Side-chain changes in a nanobody designed against a DUF6894 protein

The starting design is a nanobody (VHH) modelled against a DUF6894 domain-containing protein from Methylobacterium, possibly one domain of it.

Target: MPRFFGHMHTPAGIEVDRTGLEFPSFEAAYLAICQCIMEIMSEADVRKILPERCWFEITDAAGRCLMKVPFAEAVEQALRALRDAARR

Starting design: QVQLQESGGGLVQPGGSLRLSCAASGSTSSIKFMGWYRQVPGKERELVATILNSGLTNFADSARGRFTISRGNAKNTVYLQMNNLKPEDTAVYYCWSLGYRGGFYGTWGQGTQVTVSS

Here is the predicted structure of the unmutated complex.
Amino acid sequence: MPRFFGHMHTPAGIEVDRTGLEFPSFEAAYLAICQCIMEIMSEADVRKILPERCWFEITDAAGRCLMKVPFAEAVEQALRALRDAARR
Amino acid sequence: QVQLQESGGGLVQPGGSLRLSCAASGSTSSIKFMGWYRQVPGKERELVATILNSGLTNFADSARGRFTISRGNAKNTVYLQMNNLKPEDTAVYYCWSLGYRGGFYGTWGQGTQVTVSS
Repeated sequence: MPRFFGHMHTPAGIEVDRTGLEFPSFEAAYLAICQCIMEIMSEADVRKILPERCWFEITDAAGRCLMKVPFAEAVEQALRALRDAARR
Repeated sequence: QVQLQESGGGLVQPGGSLRLSCAASGSTSSIKFMGWYRQVPGKERELVATILNSGLTNFADSARGRFTISRGNAKNTVYLQMNNLKPEDTAVYYCWSLGYRGGFYGTWGQGTQVTVSS
């Protein structure tokens, strides 16, 4: 399984991921990061997060940036998935 | 470090049901969500379902409507209720946890076999 790294960018700085985690695919890593963002945002009253100024950067083991995932975009994607699941 | 222990796998007839359990132990405070993947021999692991600490759930299309995922009272145990099982659900089911604290923080369980056969 390939290893991906998720660096979290905020106005306070970057939380650099030095460990990474193995995922079955890039798509799995992307979905995991979207779910992490959703959980982080649910805790927002503790951390005062400005979603328009925060994003994850997904890299491979060589450090190549594969995608930037803005917090606002991840929330919209998760809300679409919930709306689709609710439709019968 | 987090350790995961799966249980509840077995042999079942088509149309039957199974309930998988996964207990997390160790450094569980940073876990953001847990879930289940499955793997058919010779194929890559594929997502089945996830559940966030907040209670939000996500399902693969193949599991939607037939499977449910829930969390135990202590929040460190998750359950996968699998109903109306089909032969194509035959796989090793892996519990999985993910957190984020200065980087990814997570692990995979050892897996439990589910076999759907008449």

Numbering runs sequentially along each chain rather than by an antibody scheme. All structures are computed, and effects on binding are judged from those models, not measured.

The binder's CDR1 and CDR2 lie against the target helix bearing Gln35, Cys36 and Glu39, with a salt bridge from binder Lys32 to target Glu43. In CDR3, Trp96, Leu98 and Phe104 cover a largely nonpolar target patch around Leu21, Phe23, Ala32 and Ile33, while Tyr100 reaches the target's strands. Framework residues Tyr37, Arg45 and Trp108 rest on target Pro24. Each mutant is built from and compared with the incumbent, the best design so far.

1. K32F, in CDR1, sends computed binding sharply down. Lys32 packs on target Glu39 and pairs with Glu43, whereas the mutant has no reliable pose. A bulky, nonpolar ring may be a poor match for this acidic stretch.

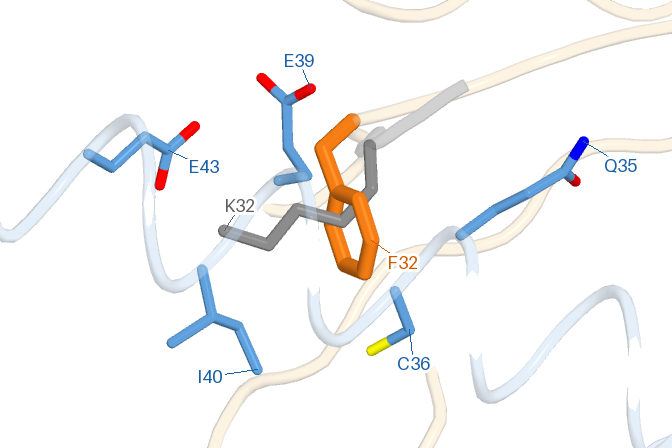
K32F near target Glu39 and Glu43, with the old side chain gray, the new one orange and target residues blue. Here and below, any dashes link polar atoms that lie close in one sampled model; some don't hold up in repeat predictions, and the text doesn't count them.

2. With F33A, in CDR1, the design is predicted to bind better and becomes the incumbent. Phe33 lies against target Ala32, Gln35 and Cys36; alanine only grazes Gln35, and binder Leu98 loses target Phe23. Since fewer contacts accompany the gain, the ring may have been crowding the helix.

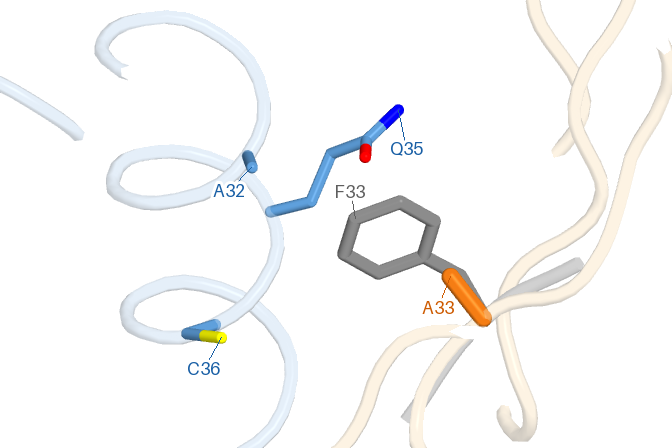
F33A beside target Ala32, Gln35 and Cys36.

3. The mutant carrying S54G, G99N and F104Y is much less likely to bind, by the model, and finds no dependable pose. Glycine removes the CDR2 hydroxyl that bonds to target Glu39, asparagine adds bulk near target Cys36, and tyrosine brings a polar group to Phe104's largely nonpolar site. Any could be responsible.

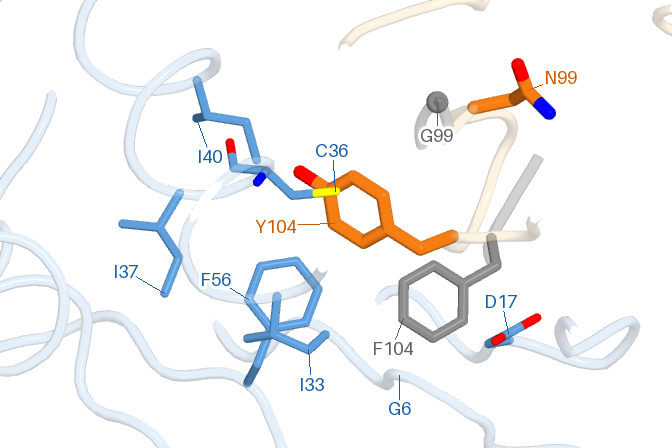
F104Y and G99N, laid onto the earlier pose, near target Asp17, Ile33, Cys36 and Ile37.

4. Computed binding goes down with K32S, T50D and T107L. Ser32 still touches target Glu39 but gives up lysine's contact with Ile40 and salt bridge to Glu43. Asp50 retains threonine's hydrogen bond to target Gln35, and position 107 stays marginal. The shorter reach at position 32 is a plausible cause, though it is not isolated.

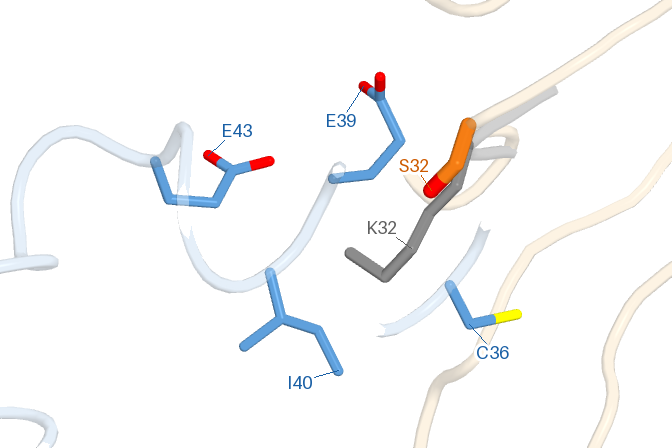
K32S beside target Glu39, Ile40 and Glu43.

5. S97L, in CDR3, raises computed binding and joins F33A in the incumbent. Serine only skims target Leu21, and leucine makes no lasting target contact. Binder Lys32 and Tyr100 both gain target Cys36, while Phe104 loses target Phe4. The benefit is probably indirect, perhaps through the shape of the loop.

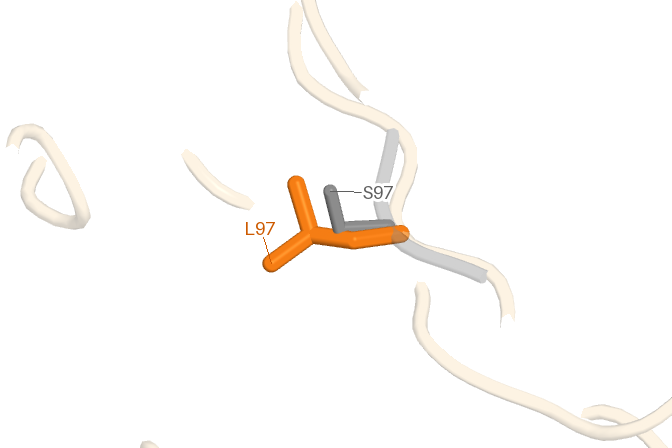
S97L, with no target residue close enough to draw.

6. Together, N53D, Y100L and G106L are predicted to bind far worse, leaving no credible pose. Leucine replaces a tyrosine that hydrogen-bonds to the backbone of target Gly6 and packs on Met8, Cys36 and Phe56. Asp53 puts negative charge near target Glu39, and Leu106 replaces a flexible CDR3 glycine. Their effects cannot be separated.

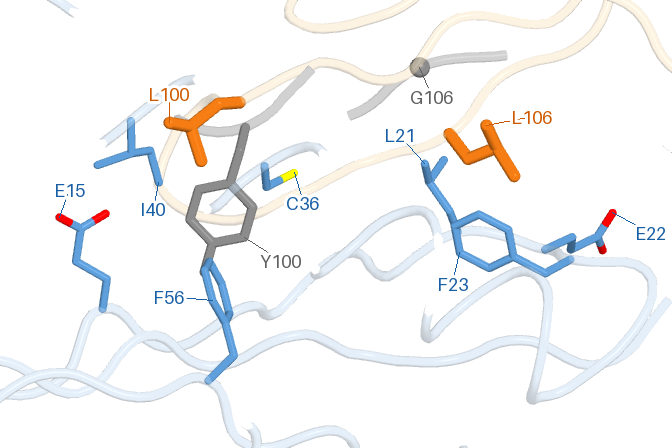
Y100L and G106L, laid onto the earlier pose, near target Leu21, Cys36 and Phe56.

7. K32F, now on the background of Ala33 and Leu97, lowers computed binding steeply. Lysine's contacts with target Cys36, Glu39 and Glu43 give way to an uncertain pose, so the smaller neighbour at position 33 does not make phenylalanine acceptable.

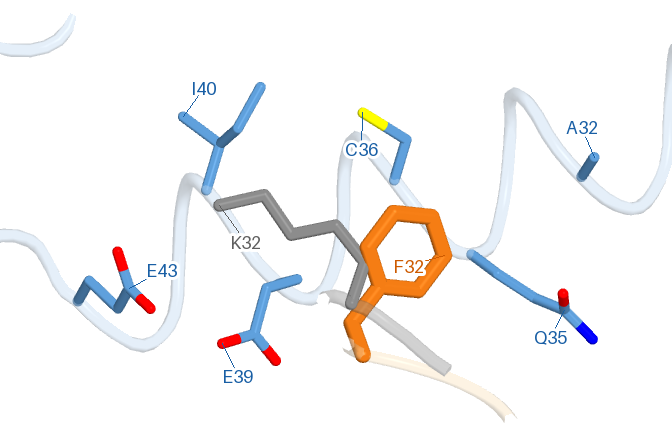
K32F beside target Cys36, Glu39 and Glu43.

8. K32H, A33L and N53I make a mutant that is more likely to bind, by the model, and all three pass into the incumbent. His32 loses the salt bridge but packs on target Cys36, Glu39 and Ile40. Leu33 reaches target Gln35 and Cys36, and Ile53 settles against Glu39. Binder Thr50 and Tyr100 lose hydrogen bonds, while Tyr100 gains target Ile40. Broader packing along the helix may outweigh the lost polar contacts, but no single change can be credited.

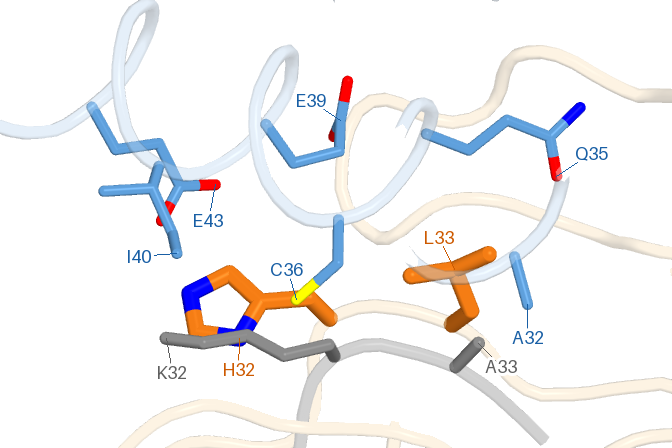
K32H and A33L along target Gln35, Cys36, Glu39 and Ile40.

9. Computed binding falls a long way with Y100R, G103V and G106V, all in CDR3. No trustworthy pose remains. Arginine puts a charge where tyrosine meets nonpolar target Met8 and Ile40, and the valines may restrict a backbone that relies on glycine's freedom.

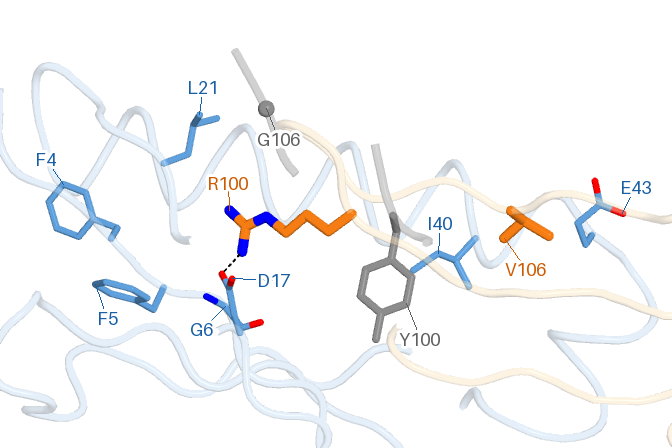
Y100R and G106V near target Gly6, Asp17, Leu21 and Ile40.

10. H32F, I53N and N58I yield a design predicted to bind much worse. Phe32 touches the same target residues as histidine, Asn53 makes a backbone hydrogen bond with target Glu39, and Ile58, in CDR2, gains target Gln35 and Leu82. Binder Leu33, Arg64 and Trp96 each lose a contact. These shifts hardly explain so large a drop, though mutants 1 and 7 cast suspicion on Phe32.

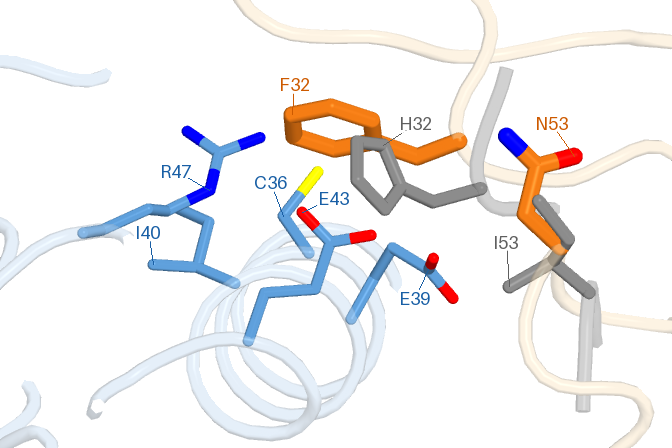
H32F and I53N near target Cys36, Glu39, Ile40 and Glu43.

11. L33A, I53N and Y105T leave computed binding about level, and the incumbent stays. Ala33 and Asn53 pull back from the target helix, and Thr105, in CDR3, loses tyrosine's slight touch on target Leu21. Binder Thr50 and Tyr100 regain hydrogen bonds to target Gln35 and Gly6, respectively, which may offset the reduced packing.

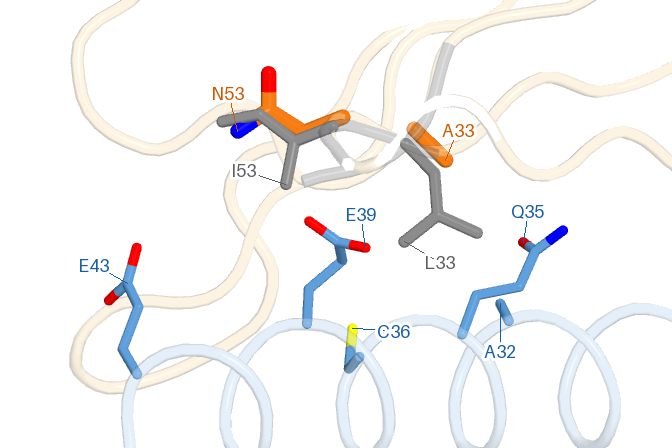
L33A and I53N beside target Gln35, Cys36 and Glu39.

12. By the model, the combination of H32L, L98K and Y100F is far less likely to bind, and its placement is unresolved. Lys98 introduces charge where leucine packs on target Leu21, Ala32 and Cys36, a likely penalty. However, positions 32 and 100 lose their polar groups at the same time.

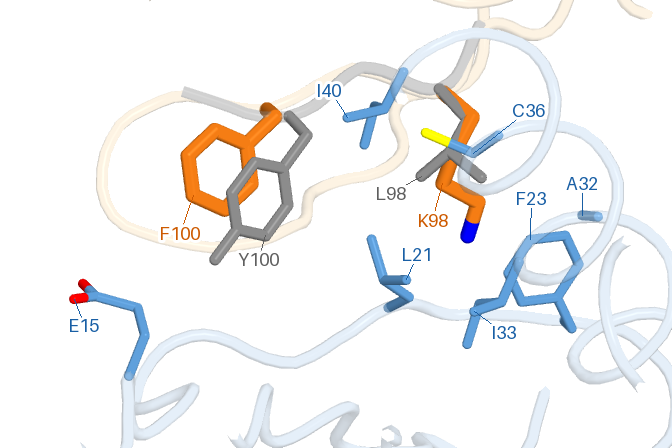
Y100F and L98K, laid onto the earlier pose, near target Leu21, Ala32, Cys36 and Ile40.

13. H32F alone cuts computed binding heavily. Histidine's packing on target Cys36, Glu39 and Ile40 is replaced by no convincing pose. The incumbent has no salt bridge here to lose, so phenylalanine's size or lack of polarity is the likelier problem.

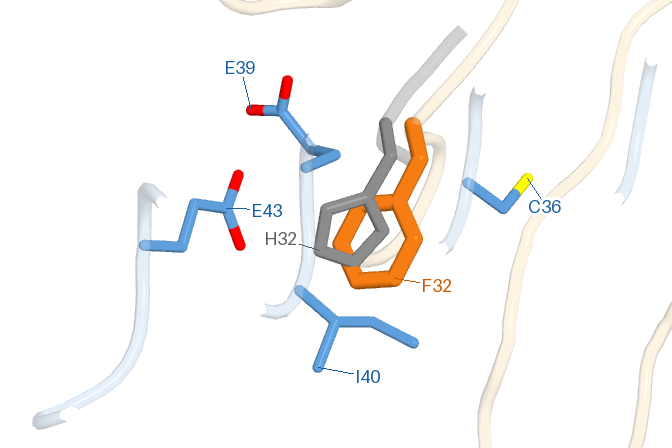
H32F beside target Cys36, Glu39, Ile40 and Glu43.

14. With T57P, in CDR2, the design is predicted to bind far worse. Both side chains merely brush target Leu82 and Ala85, so contacts offer no explanation. Proline lacks a backbone NH and may distort the binder locally.

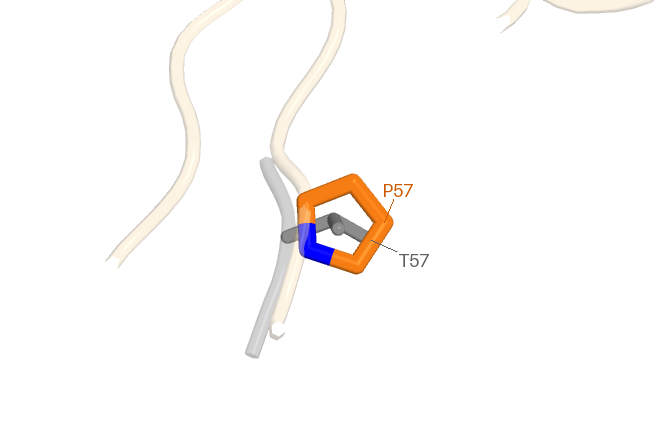
T57P, with no target residue near enough to draw.

15. N58L, W96L and G106V bring a large fall in computed binding. None of the new residues holds a target contact, whereas Trp96 packs on target Phe23 and Ala32. Binder His32, Leu33 and Leu52 also lose contacts with the helix. Removing the broad tryptophan ring may unseat the binder, although it is not tested alone.

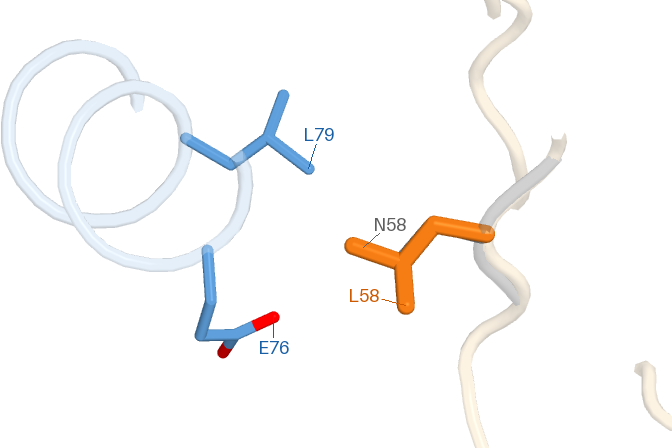
N58L near target Glu76 and Leu79, with the old binder laid onto the new pose.

16. I53N by itself makes little difference to computed binding, and Ile53 is retained. Asparagine trades packing on target Glu39 for a backbone hydrogen bond there and a hydrogen bond to Glu43. Isoleucine therefore seems dispensable to the gain in mutant 8.

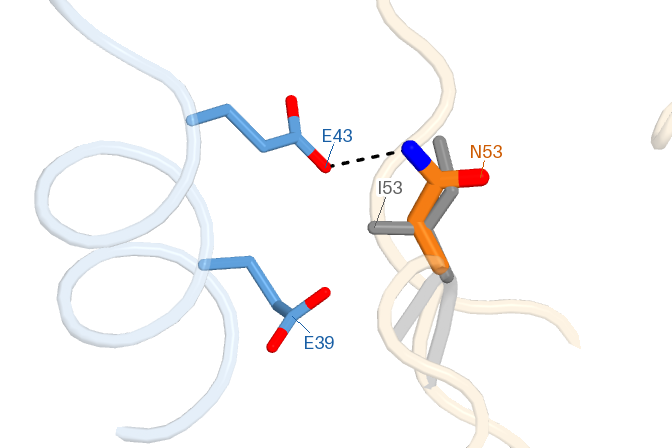
I53N beside target Glu39 and Glu43.

17. The mutant with F59W, F104G and Y105D is much less likely to bind, by the model, and has no settled pose. Positions 59 and 105 are peripheral, but Phe104 packs on target Gly6, Met8, Leu21, Ile33, Cys36 and Ile37. Emptying that site is the most obvious candidate among the three changes.

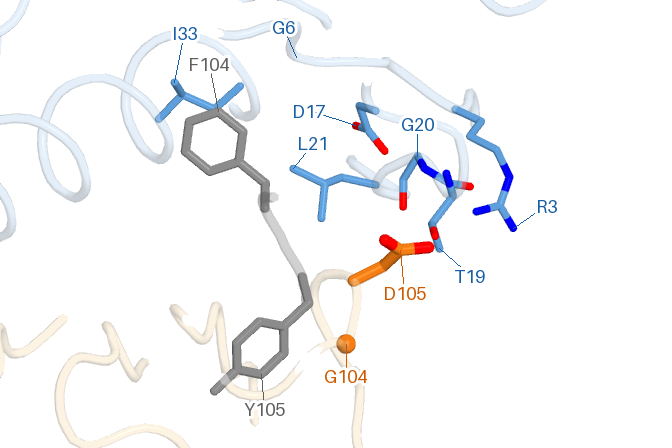
F104G and Y105D, laid onto the earlier pose, near target Gly6, Leu21 and Ile33.

18. Y105T alone is predicted to bind worse. Beyond the slight touch on target Leu21, binder Leu98 loses target Leu21 and Cys36, and Tyr100 shifts from target Ile40 toward Gly6. Tyr105 may help position CDR3, although the same change carries no net cost alongside the others in mutant 11.

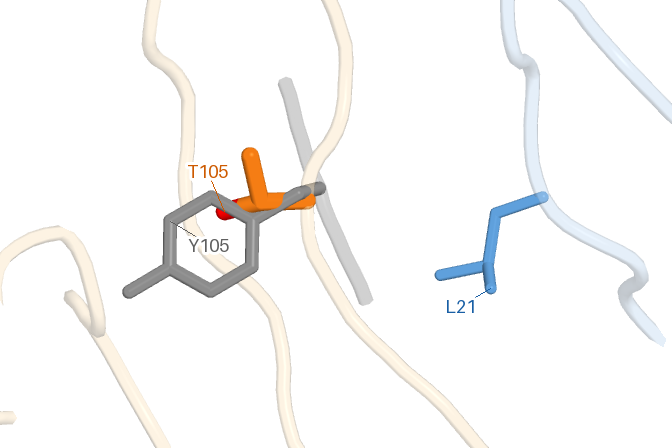
Y105T beside target Leu21.

The best design overall is mutant 8, which differs from the start by K32H, F33L, N53I and S97L. It is predicted to bind far better than the starting design, and its modelled interface is a confident one.

Final design: QVQLQESGGGLVQPGGSLRLSCAASGSTSSIHLMGWYRQVPGKERELVATILISGLTNFADSARGRFTISRGNAKNTVYLQMNNLKPEDTAVYYCWLLGYRGGFYGTWGQGTQVTVSS

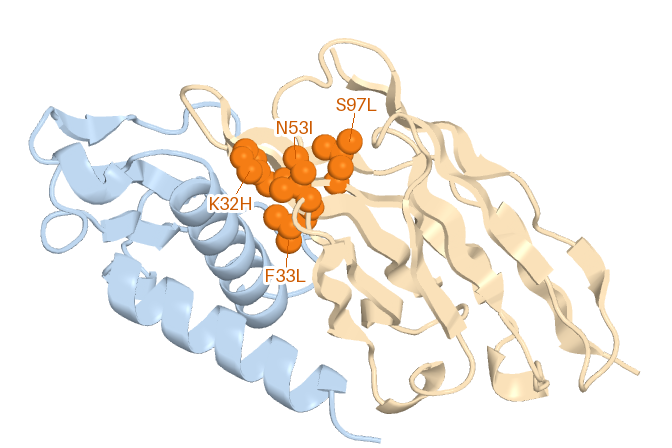
The final complex, with the target pale blue, the binder pale orange and side chains that differ from the start as orange spheres.

The predictions favor a binder that covers the target's nonpolar patch with Trp96, Leu98 and Phe104, and reaches target Met8 and Ile40 with Tyr100. Every mutant altering these CDR3 residues has much lower computed binding, though always with other changes present. Behind them, the models prefer leucine to serine at position 97 and, in the final background, tyrosine to threonine at 105.

Along the target helix from Gln35 to Glu43, the predictions favor a polar side chain with some reach at binder position 32, histidine or lysine, and one smaller than phenylalanine at 33, alanine or leucine. Position 53 accepts isoleucine or asparagine, beside Ser54 and its hydrogen bonds to target Glu39. The clearest things to avoid are phenylalanine at 32 and proline at 57; less certainly, so are charge in the nonpolar patch and bulk in place of the CDR3 glycines.